The target is (3R)-hydroxymyristoyl-[acyl-carrier-protein] dehydratase, an enzyme of bacterial fatty acid synthesis. The site considered here combines loops, helical segments and strand residues, and is addressed by a 69-residue helical minibinder.

Target sequence: MMQPEVLQQQRDDATHASLQLRLPAGLLWFRGHFPGHPILPGVTQINWAMQYAHQLLGIEAAFKGVEVVKFQQPLLPEQQVRLLLEWQPERGKLLFSYRVGGATASSGKIALCR

Starting binder: QLTDKEKEVLYLYFGYPDPRIFEFFIKSKDPEVRRAIREALKNFEKLEFVLKQSPEDREAFKRLARRFR

The predicted pose of the binder on its target:
Amino acid sequence: MMQPEVLQQQRDDATHASLQLRLPAGLLWFRGHFPGHPILPGVTQINWAMQYAHQLLGIEAAFKGVEVVKFQQPLLPEQQVRLLLEWQPERGKLLFSYRVGGATASSGKIALCR
Amino acid sequence: QLTDKEKEVLYLYFGYPDPRIFEFFIKSKDPEVRRAIREALKNFEKLEFVLKQSPEDREAFKRLARRFR
């Protein structure tokens, strides 16, 4: 199992989308990371942000780099999380935020080629 | 020890808010913990994002992975 469960998704407009996700404990990404302390990897969070931005916002720009990434709370098995996406086409930046119960667990800015 | 680039890759890839947790697991001598970390690193290489990283970042990741062989 490599994908979260999508409970709800919507495209708010051409540059904003959101998803409500559940993180099944059986996700591949919890394996070995770490024994007795399963946590969703940062690299997986970034990868999903790009994947859903492509799917919901139609972004096909190529990955250039990651800027301003902060992991403030771990994302845990069976949590429900909200993924917020904002595309800034004139700057070539994809902003993402993962929120749990109204608190930001992680956020970042992904640089894409215009 | 770990270079600054290697620490940056650890933070980005593992996503822990407290770097002491990274150091605890990465410095573990327990063979089962080390095998589990190696397996996780192998799975991360399947991600398109990881494949598209700069050569410098990929090399730092490979150096980290060798610590768990």

At the outset, binder Y11, L12 and Y13 hydrogen-bond to the target backbone, Y11 at F71 and the others around G42 and V43. Binder F14 and F25 lie against the target loop bearing F34, while binder F44, L47 and F49 gather around target V43. All structures and binding effects are computational estimates rather than measurements. Each variant is compared with the baseline, the best design up to that point.

The change Y16F weakens predicted binding. In the baseline, this loop tyrosine rests against target F34; with phenylalanine, the binder cannot be placed reliably. Only a hydroxyl is removed, and the contacts do not explain why that matters.

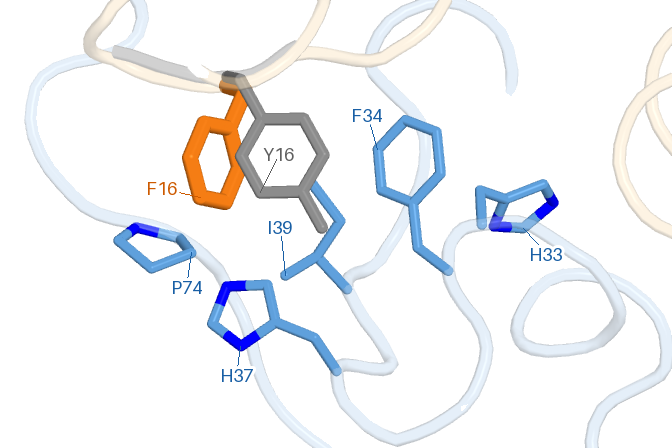
Y16F near target F34, I39 and P74, with the old side chain gray, the new one orange and target residues blue. Here and below, any dashes link polar atoms that lie close in one sampled model; a bond that most other predictions lack is treated as absent in the text.

With F14T, in the first helix, the modelled interface improves, and this variant becomes the baseline. Threonine keeps the contact with target F34 but gives up the packing and backbone hydrogen bond to H33. The backbone of binder Y13 now bonds to target H33 instead of V43, and binder L12 gains a backbone bond to target G42. A smaller side chain may let this segment settle more closely against the target.

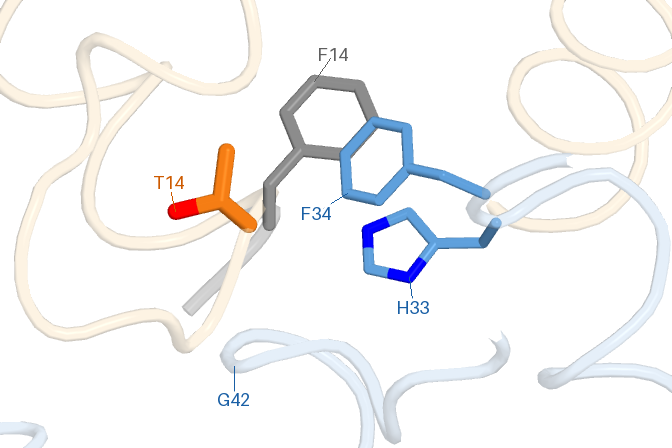
F14T beside target H33, F34 and G42.

G15L is expected to reduce affinity greatly. The loop glycine only grazes its target neighbours, including P41, G42 and F71, and the leucine variant has no dependable pose. Glycine probably supplies clearance or a backbone conformation that leucine cannot.

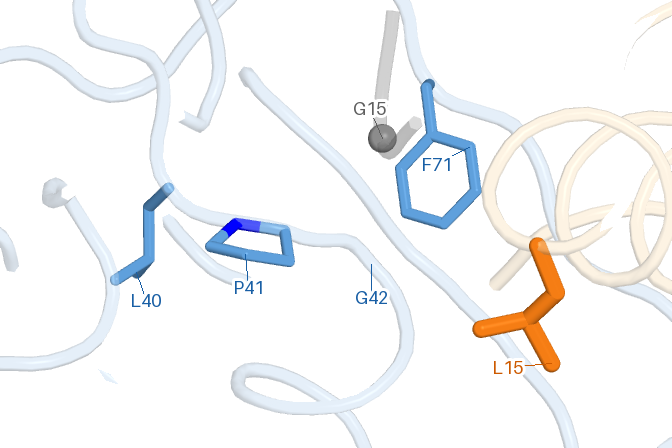
G15L laid onto the earlier design's pose, with target L40, P41, G42 and F71.

Predicted binding is weaker with E48M, in the fourth helix. The backbone hydrogen bond to target N47 disappears, and methionine finds no lasting partner. Binder L51 gains contacts, but binder F44 and F49 both lose target V43, and F49 also loses I46, suggesting an unfavorable shift in the surrounding packing.

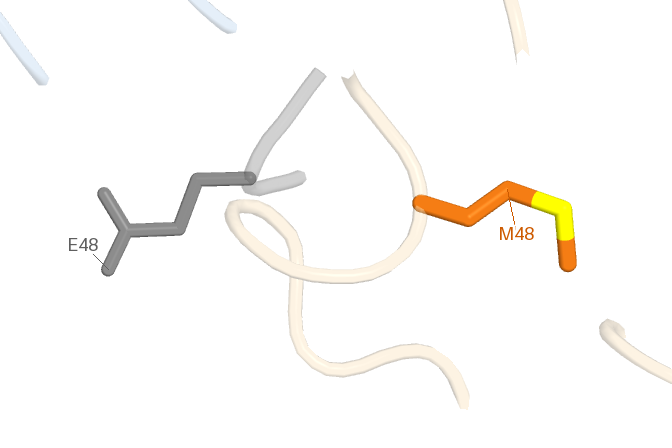
E48M, with the old binder laid onto the new pose.

The modelled interface deteriorates sharply with A36I, in the third helix. Alanine merely skims target R31, G32 and P35, whereas isoleucine presses on G32, and binder Y11 loses target V69. A branched side chain against this loop may displace the binder.

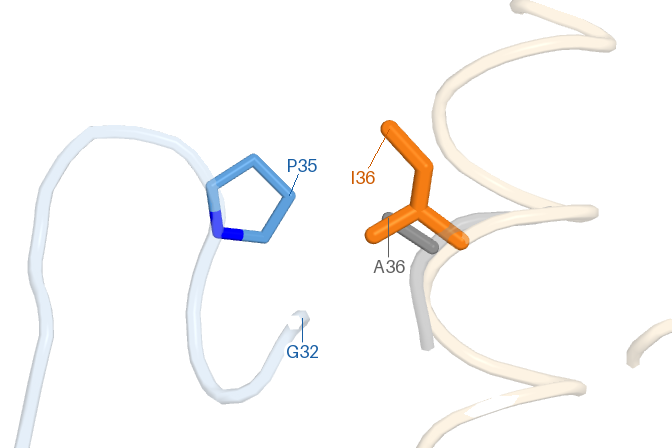
A36I next to target G32 and P35.

F25N, in the second helix, lowers the expected affinity. Phenylalanine covers target F34 and P35, while asparagine reaches only F34. A small polar amide seems a poor partner for these nonpolar rings, even though binder I21 picks up target H37.

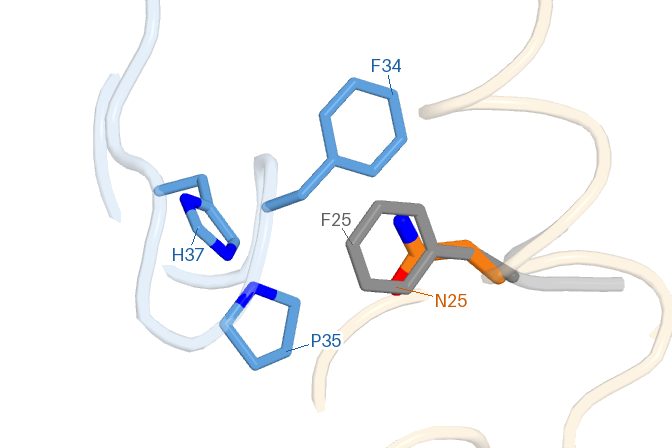
F25N with target F34, P35 and H37.

I21L, a turn earlier in that helix, strengthens predicted binding and is carried forward. Isoleucine hardly reaches target I39, whereas leucine packs against target F34. The residues are isomers, so the gain plausibly comes from shape, with the branch moved outward to meet the aromatic ring.

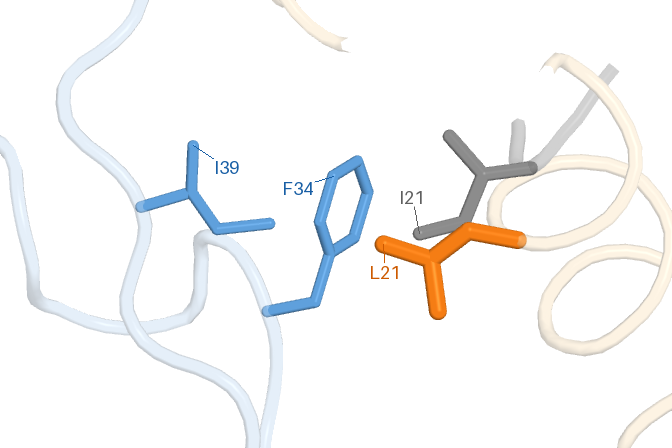
I21L with target F34 and I39.

F49V, in the fourth helix, is expected to enhance affinity and joins the baseline. Valine gives up target M50 and V66 but retains V43, I46, N47 and F63, along with the backbone bond to N47. Binder T14 gains target H33, and binder K46 gains target L28. A more compact hydrophobic residue may allow better seating elsewhere.

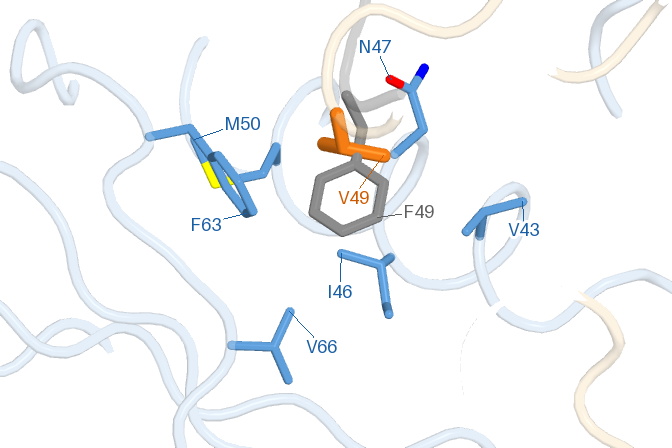
F49V among target V43, I46, N47, M50, F63 and V66.

With F44W, in the third helix, predicted binding is weaker. Tryptophan keeps phenylalanine's contacts with target H33, P41 and V43 and adds W29. However, binder K46 loses target M2 and L28, and binder L47 loses target T44, as though the larger ring pushes its neighbours away.

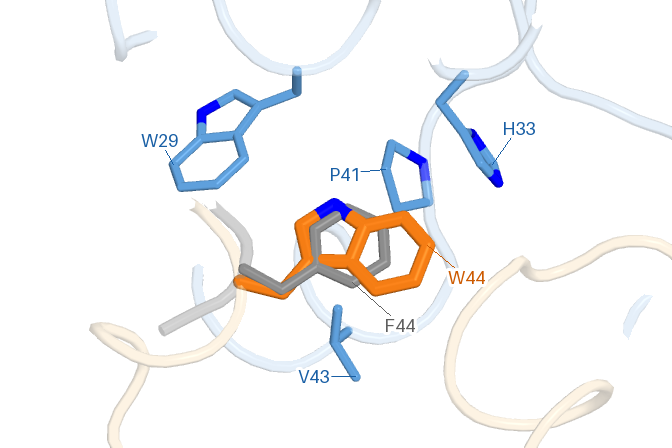
F44W among target W29, H33, P41 and V43.

The modelled interface deteriorates with F22S, in the second helix. Phenylalanine lies against target F34, which serine scarcely reaches. Binder L21 also loses F34, and binder I37 loses target P35. The hydrophobic cover over this loop appears to loosen, despite new contacts from binder P17.

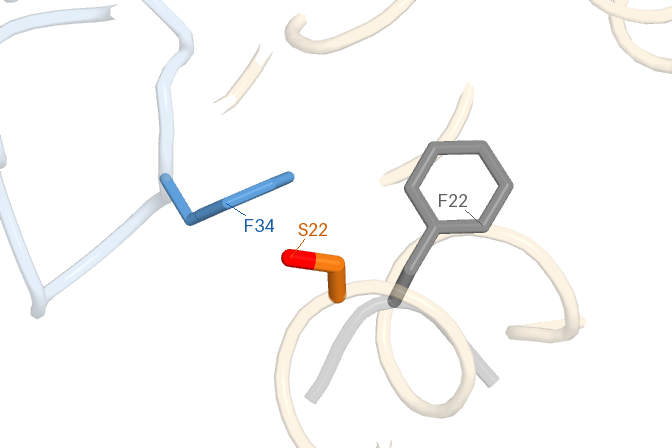
F22S beside target F34.

Y16M leaves predicted binding about the same and is not adopted. In the current baseline, tyrosine meets target I39 and P74; methionine meets F34 instead. Binder P17 gains target F71, Q72 and Q73, perhaps offsetting contacts lost by binder T14 and L21. The tyrosine hydroxyl therefore seems dispensable in this setting.

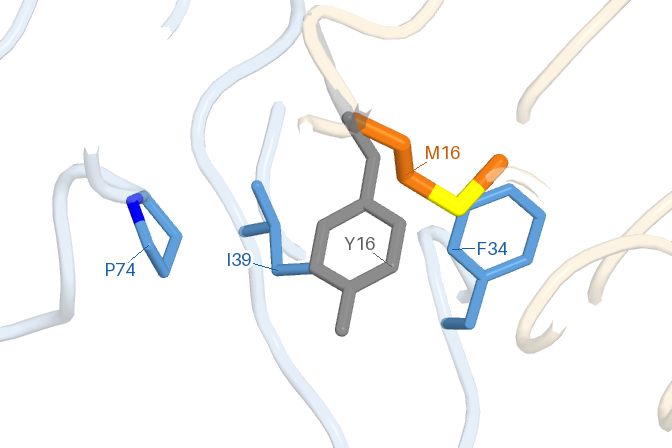
Y16M with target F34, I39 and P74.

Predicted binding is far weaker with V49A. Valine's packing against target V43, I46, N47 and F63 dwindles to glancing contact at most, and the backbone bond to N47 goes. Although this position benefits from being smaller than phenylalanine, a methyl group is apparently too little to fill the space.

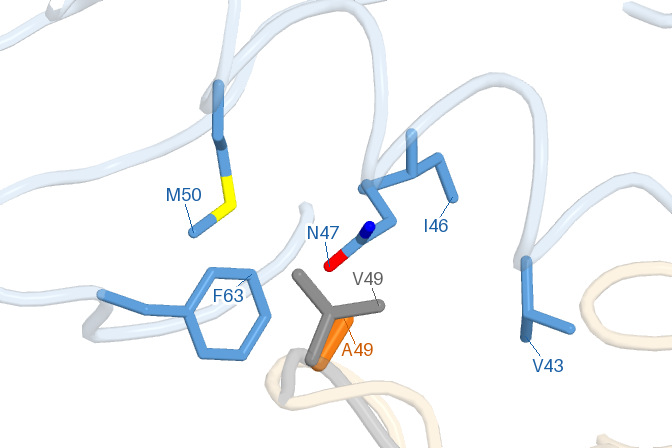
V49A among target V43, I46, N47, M50 and F63.

G15Y makes the modelled interface much worse. Unlike glycine, tyrosine packs widely, including against target I39, P41, F71 and P74, and hydrogen-bonds to the target Q73 backbone. Yet binder Y11 loses its bond to target F71, and binder T14 its bond to target G42. Together with the leucine result, this suggests that bulk here disrupts the neighbouring hydrogen bonds.

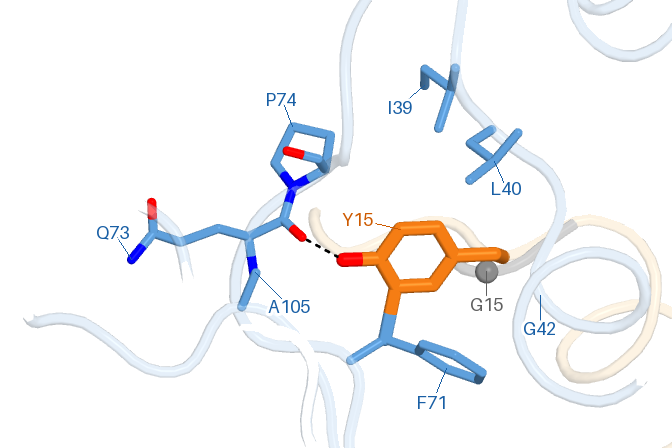
G15Y with target I39, G42, F71, Q73 and P74.

T14F, which restores the starting residue, is expected to reduce affinity. Phenylalanine keeps target F34 but lacks threonine's contact with H33 and backbone bond to G42, and binder Y13 loses its backbone bond to target V43. This agrees with the earlier inference that a compact residue suits close backbone pairing.

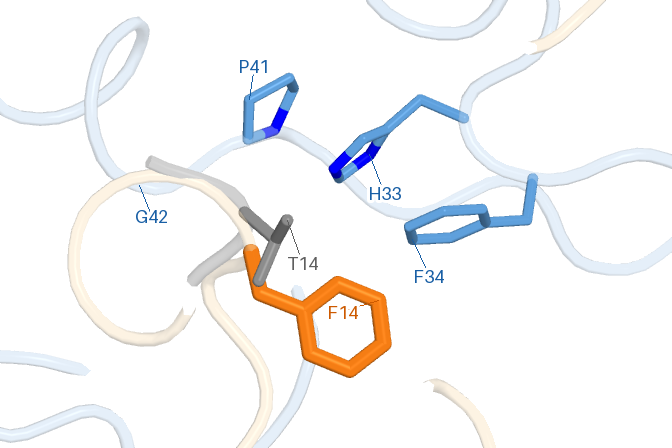
T14F beside target H33, F34, P41 and G42.

F44K weakens predicted binding severely. Phenylalanine sits against target H33, P41 and V43, while the lysine variant yields no trustworthy placement. Burying a charge on this largely nonpolar patch is a likely cost.

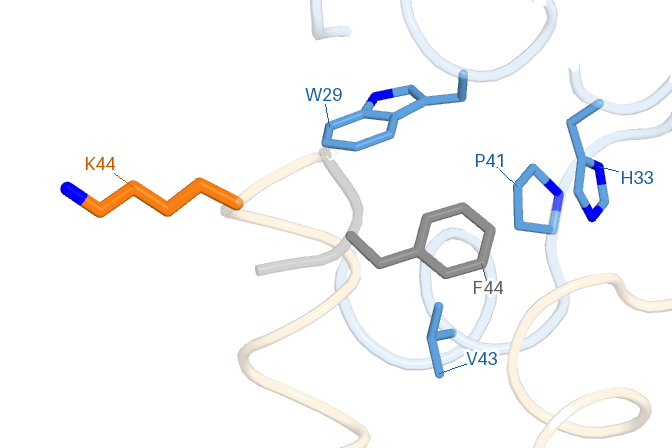
F44K laid onto the earlier design's pose, with target W29, H33, P41 and V43.

Expected affinity is essentially unchanged by E48P, so the baseline keeps glutamate. Proline only brushes target N47, binder positions 48 and 49 both lose their backbone bonds to it, and binder V49 loses target V43. Proline has no amide hydrogen to donate, and its tolerance suggests that the lost N47 bond alone does not explain the methionine result.

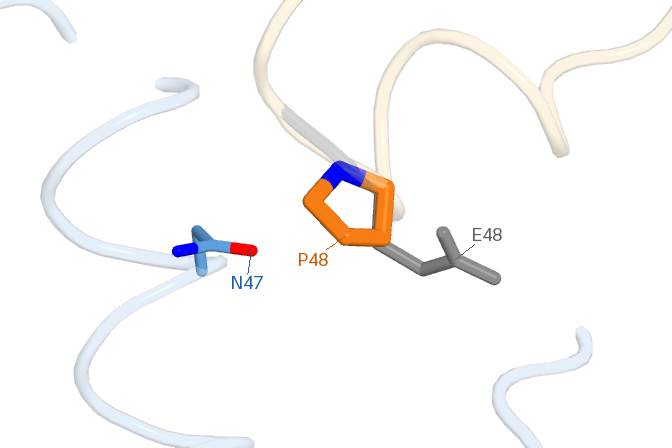
E48P next to target N47.

With F25I, the modelled interface deteriorates. Phenylalanine spans target F34, P35 and H37, but isoleucine keeps only F34, and binder I37 also loses target P35. Since asparagine falls short in a similar way, the ring's reach seems to matter beyond hydrophobicity alone.

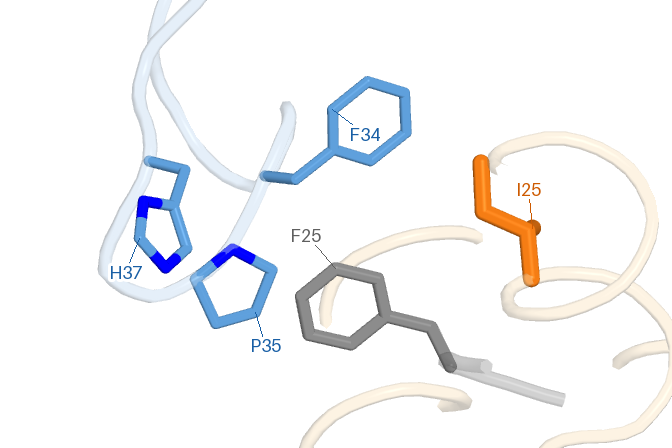
F25I with target F34, P35 and H37.

The best design carries F14T, I21L and F49V. Its interface is modelled with confidence, and its predicted binding is far stronger than that of the starting binder.

Final binder: QLTDKEKEVLYLYTGYPDPRLFEFFIKSKDPEVRRAIREALKNFEKLEVVLKQSPEDREAFKRLARRFR

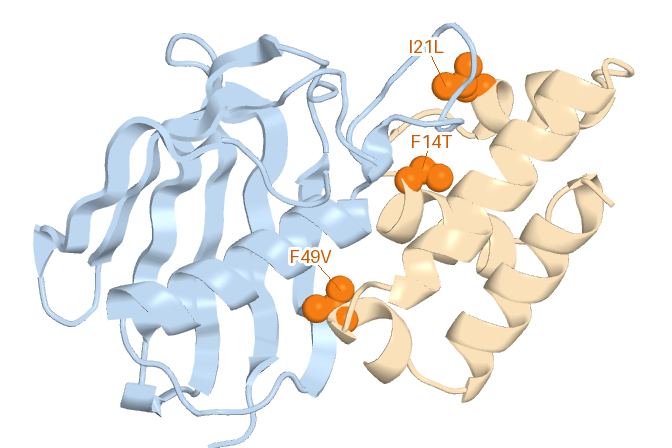
The final complex, with the target pale blue, the binder pale orange and the side chains that differ from the start as orange spheres.

Against this target, the predictions favor a binder whose residues 11 to 14 hydrogen-bond to the target backbone at G42, V43 and F71, with compact threonine at 14 and glycine at 15. They favor hydrophobic cover for the target's F34 loop, supplied by leucine at binder position 21 and phenylalanines at 22 and 25. Around target V43, nonpolar size is closely specified: phenylalanine is preferred at binder position 44 and valine at 49. Binder positions 16 and 48 accept some replacements, although none tested brings a gain.

The predictions disfavor bulk at binder positions 14, 15 and 36, tryptophan or lysine at 44, loss of the rings at 22 and 25, and alanine at 49. Added contacts appear useful chiefly when the surrounding hydrogen bonds and packing stay in place.